The binder, an antibody Fv, covers a patch on an HP0268 domain-containing protein from Helicobacter. The patch takes in a long loop near the target's N-terminus, one side of a helix and parts of the neighboring strands.

Target sequence: MELKLAKNAHKSKVTTKTTCEDVLKKCTQGINIFYFDKENSHKDMQKACAFFQKAGHSTHLHEVRYGIDEESYIYELHII

Starting design: VH: QVQLTESGPGLVAPSQSLSITCTVSGFSLTSYPVHWVRQPPGKGLEWLVVINTEGNTEYNSALKSRLSISKDNSKSQVFLKMNSLQTDDTAMYYCAREDFGLYWGQGTTLTVSS VL: DIELTQSPATLSVTPGDSVSLSCRASQSVLQLLHWYQQKSHESPRLLIKYASVLESGIPSRFSGSGSGTDFTLSINSVETEDFGMYFCQQDMSFPFTFGGGTKLEIK

Numbering runs sequentially along each chain, with no antibody scheme applied. All structures here are predicted, and effects on binding are computed from them rather than measured. Each candidate is built on, and compared with, the best design so far, called the working design.

The first candidate is light S93D, in CDR-L3, where the serine rests against target Asn8. Following this swap, the target is predicted to be bound about as well as before. Asp93 keeps that contact and adds a hydrogen bond to target His10, perhaps gaining little because an exposed polar group can bond just as well with water. Ser93 stays.

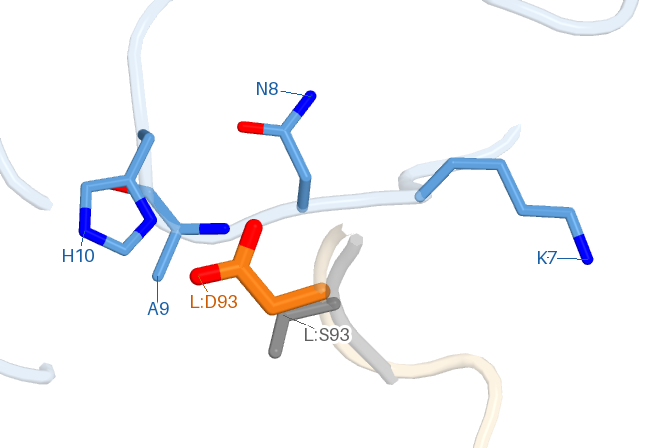
Light S93D beside target Lys7, Asn8, Ala9 and His10, with the old side chain gray, the new one orange and target residues blue. Here and below, any dashes link polar atoms that lie close in one sampled model; a bond that most other predictions lack is treated as absent in the text.

Next door, light F94Q replaces a ring that lies against target Lys7, Ser12 and Val14. With this swap, the modelled complex seems more loosely bound. Gln94 hydrogen-bonds to target Ser12 and, through backbone, to Asn8, while heavy Glu58 loses its own bond to Ser12. Polar contacts probably make a poor substitute for nonpolar cover here, and Phe94 is kept.

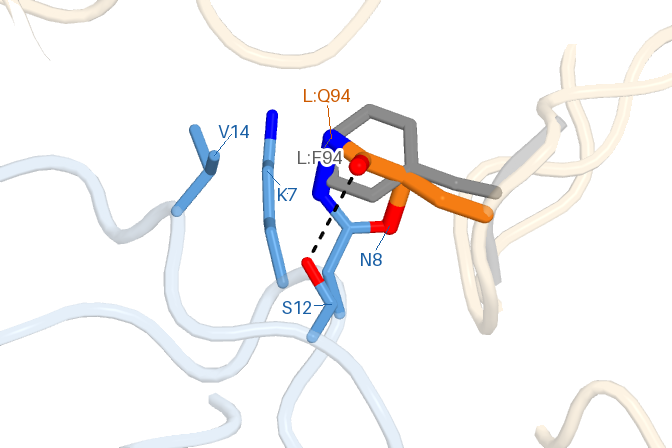
Light F94Q with target Lys7, Asn8, Ser12 and Val14.

Heavy E54A, in CDR-H2, removes a glutamate that lies along target Lys17 and forms a salt bridge with it. The predicted outcome, in brief, is much worse. No reliable pose emerges, so new contacts cannot be read, but the charge pair likely helps anchor this loop. The swap is dropped.

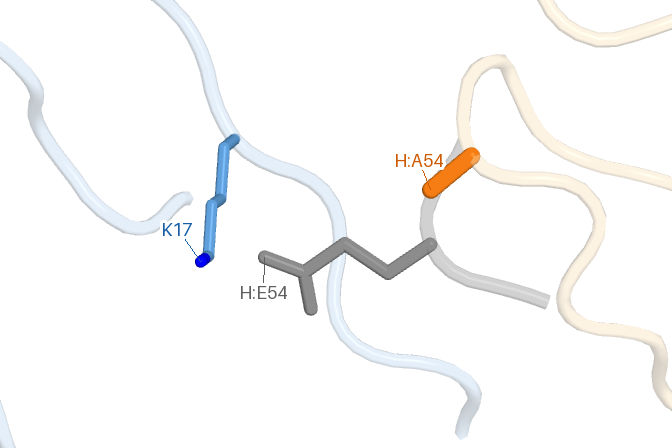
Heavy E54A with target Lys17.

Heavy F100G strips away a CDR-H3 ring nestled among target Leu5, Lys26, Ile31 and Phe34. Against the working design, the predicted advantage lies heavily with the phenylalanine, which stays. The variant's placement is uncertain. Glycine would leave a largely hydrophobic pocket empty and could also make the loop floppier.

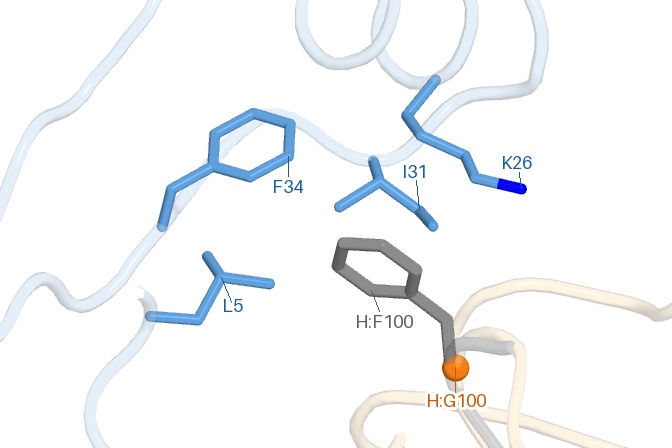
Heavy F100G, laid onto the earlier design's pose, with target Leu5, Lys26, Ile31 and Phe34.

In the same loop, heavy E98L replaces the glutamate that pairs with target Lys7. For this variant, computed binding shows a large loss. Again the model settles on no trustworthy arrangement. Leucine offers similar bulk without the charge, suggesting that Lys7 needs this acidic partner even with light Asp91 also there. Glu98 remains.

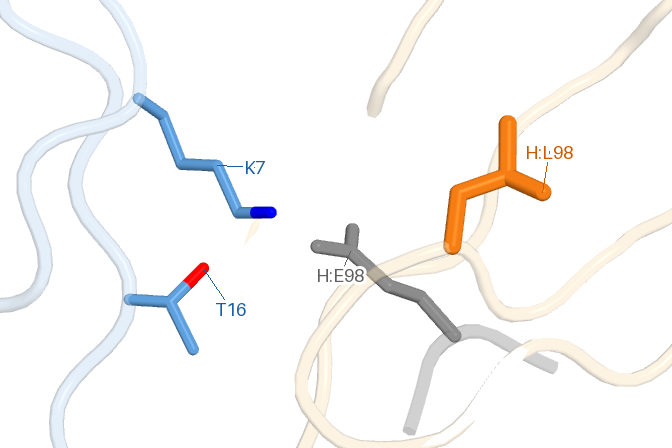
Heavy E98L with target Lys7 and Thr16.

Light F94L returns to the ring over target Lys7, Ser12 and Val14. When leucine is introduced, predicted binding is essentially unchanged. Leu94 only grazes target Asn8, Ser12 and Val14, yet a nonpolar side chain apparently suffices. Heavy Glu58 again loses its bond to Ser12, so that loss alone is unlikely to explain the glutamine result. Phe94 stays.

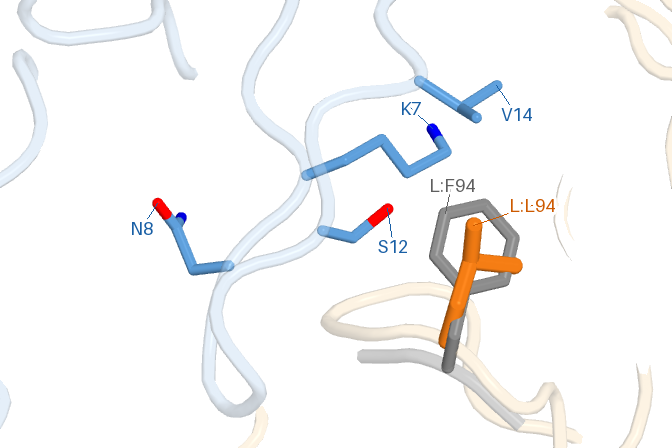
Light F94L with target Lys7, Asn8, Ser12 and Val14.

Heavy N52D alters a CDR-H2 residue that touches target Val14 and hydrogen-bonds to the backbone of Thr15. Following the swap, the target is expected to be bound better. Asp52 keeps both interactions, while heavy Val50 now reaches Val14 and heavy Asn56 meets target Lys13 and Val14. A same-sized acid may suit this lysine-rich stretch and let the loop settle closer. This becomes the working design.

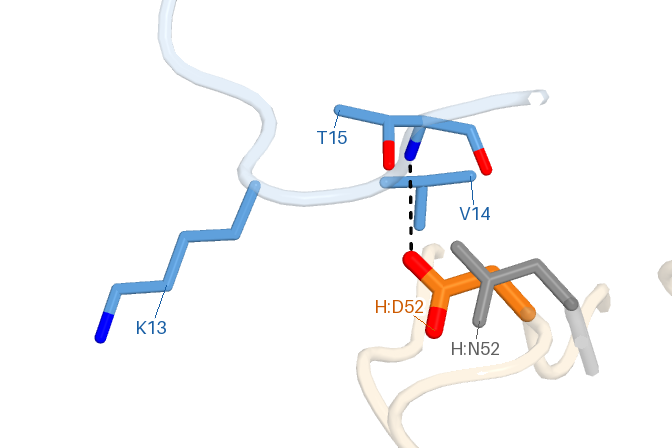
Heavy N52D with target Lys13, Val14 and Thr15.

Heavy D52Y puts a large ring in place of that aspartate, with its hold on target Val14 and the Thr15 backbone. With tyrosine, the predicted complex seems far looser. Tyr52 still touches Val14, but the hydrogen bond goes, and heavy Pro33, Val50 and Asn56 lose contact with target Thr16, Val14 and Lys13, respectively. The ring probably props the surfaces apart. Asp52 is retained.

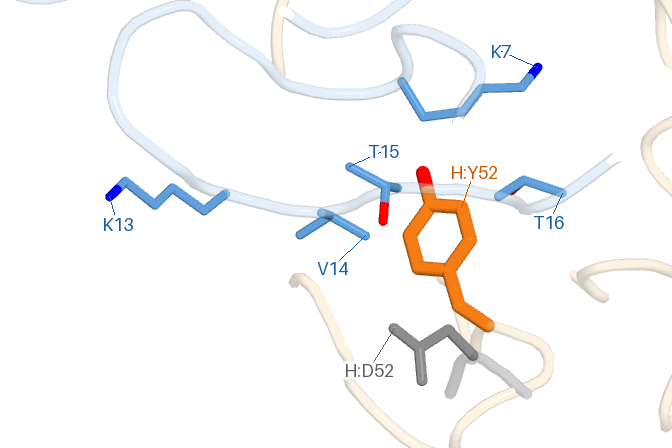
Heavy D52Y with target Lys7, Lys13, Val14, Thr15 and Thr16.

The next candidate combines heavy E54D, light M92L and light S93D. Glu54 pairs with target Lys17, Met92 touches target Tyr66 and shares a backbone hydrogen bond with Asn8, and Ser93 lies against Asn8. In a word, the prediction is better. Asp54 and Leu92 preserve their predecessors' interactions, Asp93 adds a bond to target His10, and light Phe94 now touches Asn8. S93D was neutral alone earlier, but this candidate cannot apportion the credit. All three swaps are carried forward.

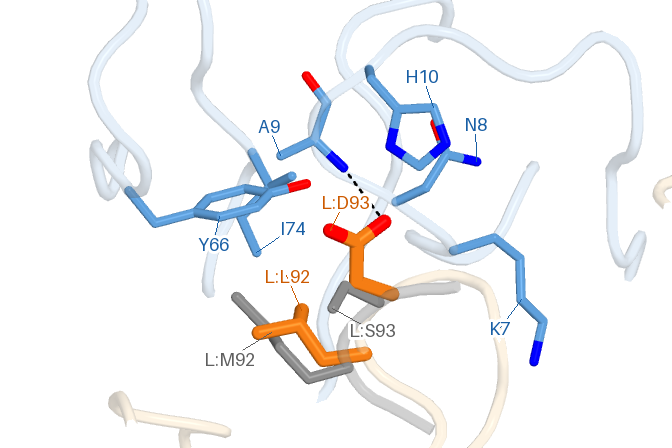
Light M92L and S93D with target Lys7, Asn8, Ala9, His10, Tyr66 and Ile74.

Heavy D52S, heavy E58H and light F94S also come together. All three old residues touch target Val14; Asp52 also bonds to the Thr15 backbone, Glu58 bonds to Ser12, and Phe94 covers Asn8 and Ser12. The working design holds a wide advantage in predicted binding and stands. Ser52 merely brushes the target, His58 keeps only Val14, and Ser94 finds no lasting contact. Heavy Glu98 also loses touch with target Thr16. Thinner packing around the target loop is a plausible cause, though no single swap can be blamed.

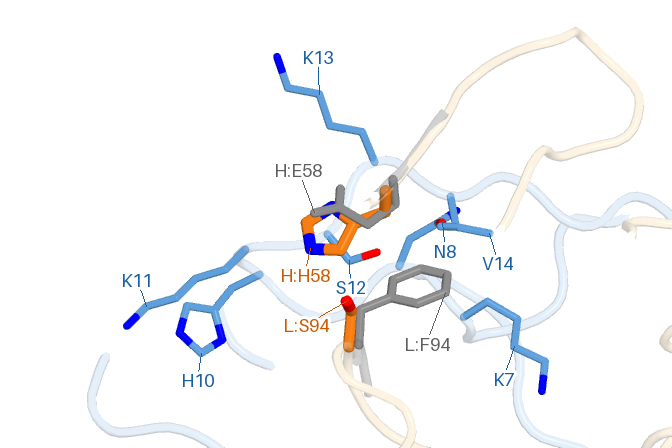
Heavy E58H and light F94S with target residues including Asn8, Ser12, Lys13 and Val14.

Heavy E58L, on its own, replaces the CDR-H2 glutamate that bonds to target Ser12 and touches Val14. Here the computed result is a gain in binding. Leu58 gives up the hydrogen bond and lies against target Ala9, Ser12 and Val14. Light Phe94 sheds some packing, but new hydrogen bonds link light Asp91 to target Lys7, and light Asp93 and the Phe94 backbone to Asn8. Nonpolar contact seems to suit this spot and may seat the target loop better against CDR-L3. Leu58 joins the working design.

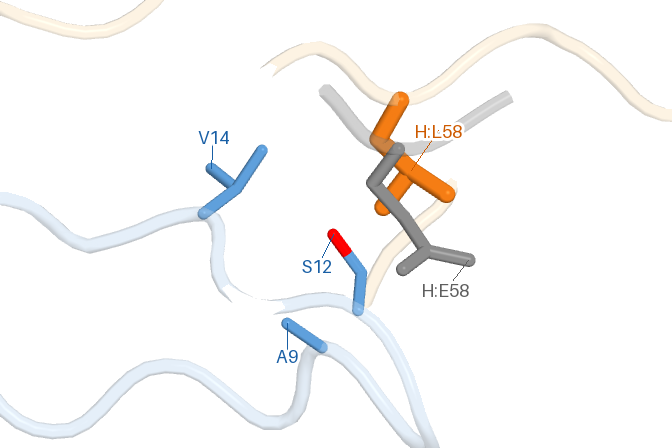
Heavy E58L with target Ala9, Ser12 and Val14.

Light L92M restores methionine where leucine touches target Tyr66 and bonds, backbone to backbone, with Asn8. When it is introduced, predicted binding weakens. Met92 still reaches Tyr66, but the backbone bonds from light positions 91, 92 and 94 disappear, as does the contact of heavy Leu58 with target Ala9. The less flexible leucine may hold CDR-L3 in register, at least in this background, and it stays.

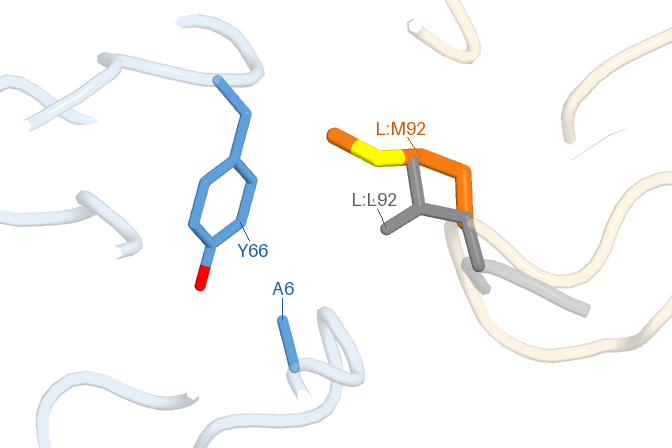
Light L92M with target Ala6 and Tyr66.

Light Y50R, in CDR-L2, replaces a ring resting on target Ile31. Following this swap, the target is predicted to be bound much less well. Arg50 leaves Ile31 to touch target Tyr35 and bond to the Ile33 backbone, while heavy Leu58 and Glu98 lose packing across the interface. The ring likely provides useful hydrophobic cover, and a positive charge may be unwelcome near so many lysines. Tyr50 is kept.

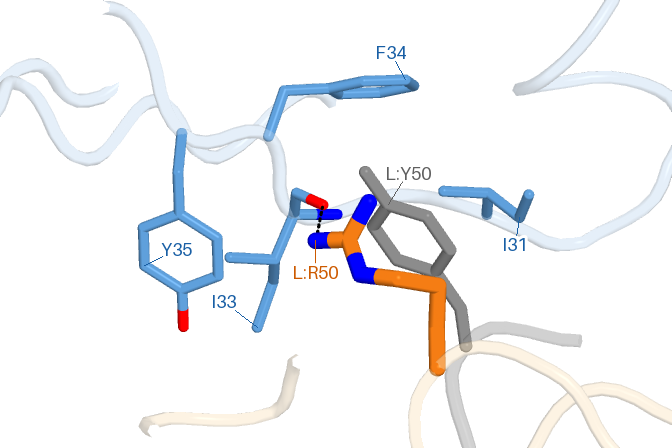
Light Y50R with target Ile31, Ile33, Phe34 and Tyr35.

Heavy D54L, heavy L58N and light D93F change, respectively, the partner of target Lys17, the cover over Ala9, Ser12 and Val14, and a hydrogen bond to Asn8. With these swaps, the modelled complex seems far more loosely bound. Leu54 and Asn58 make only glancing contact, and Phe93 lies against target Ala9 and Tyr66 instead. Losing the salt bridge echoes E54A, but the three effects cannot be separated. None is adopted.

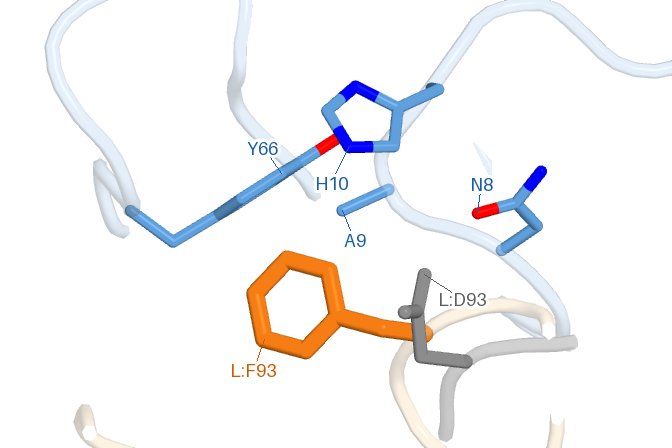
Light D93F with target Asn8, Ala9, His10 and Tyr66.

Light L30Q changes a CDR-L1 leucine that leans on target Tyr35. Summed up, the prediction is much worse. Gln30 keeps that contact and bonds to the backbone of target Arg65, but heavy Leu58 and light Phe94 lose target Ala9, and the backbone bond between Phe94 and Asn8 goes. The local contacts do not explain so large a drop; the binder may shift away from the target loop. Leu30 remains.

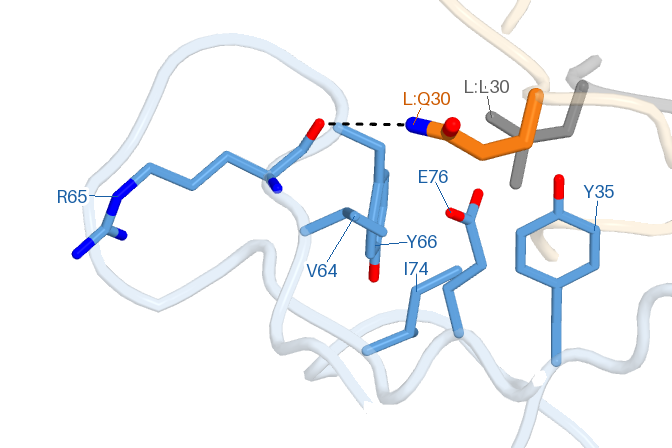
Light L30Q with target residues including Tyr35, Arg65, Tyr66 and Ile74.

Heavy F100E puts an acid in place of the ring among target Leu5, Lys26, Ile31 and Phe34. The predicted comparison strongly favors the working design. Glu100 forms a salt bridge with Lys26 but abandons the hydrophobic residues, and heavy Leu58 slips off target Ala9 and Val14. As with glycine, the likely cost is an unfilled pocket, which a charge pair does not repay. Phe100 stays.

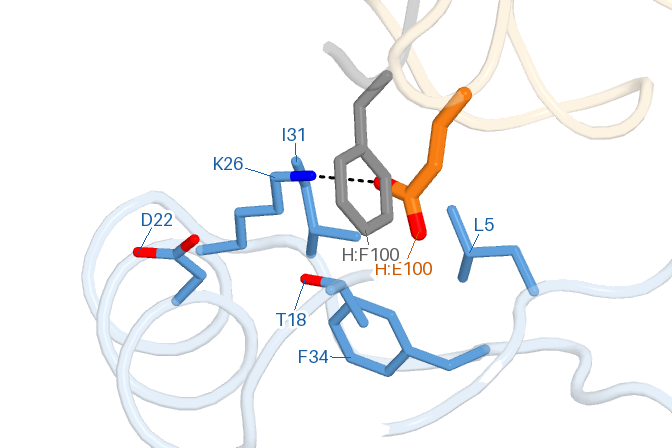
Heavy F100E with target residues including Leu5, Lys26, Ile31 and Phe34.

The best design overall carries heavy N52D, E54D and E58L with light M92L and S93D. Its interface is modelled with confidence, and it is predicted to bind far better than the starting design.

Final design: VH: QVQLTESGPGLVAPSQSLSITCTVSGFSLTSYPVHWVRQPPGKGLEWLVVIDTDGNTLYNSALKSRLSISKDNSKSQVFLKMNSLQTDDTAMYYCAREDFGLYWGQGTTLTVSS VL: DIELTQSPATLSVTPGDSVSLSCRASQSVLQLLHWYQQKSHESPRLLIKYASVLESGIPSRFSGSGSGTDFTLSINSVETEDFGMYFCQQDLDFPFTFGGGTKLEIK

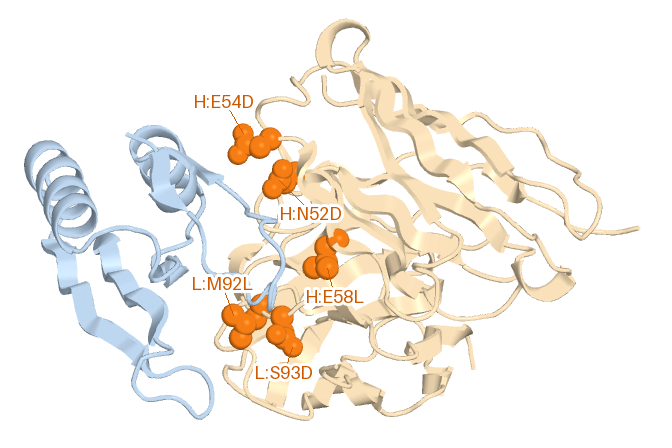
The whole final complex, with the target pale blue, the binder pale orange and side chains that differ from the start as orange spheres.

For this target, the predictions favor a large hydrophobic ring at heavy 100, against target Leu5, Ile31 and Phe34, and acids at heavy 98 and 54, facing target Lys7 and Lys17. Along the target loop, they favor a compact aspartate at heavy 52 for the Thr15 backbone, leucine at heavy 58, phenylalanine or leucine at light 94, and leucine at light 92 beside the backbone bonds to Asn8. Aspartate at light 93 fits, with no demonstrated benefit of its own. Light Tyr50 and Leu30 are best kept against target Ile31 and Tyr35. The predictions disfavor neutralizing those two lysine partners, crowding heavy 52, and trading nonpolar cover at heavy 100 or light 30, 50 and 94 for a new hydrogen bond or salt bridge.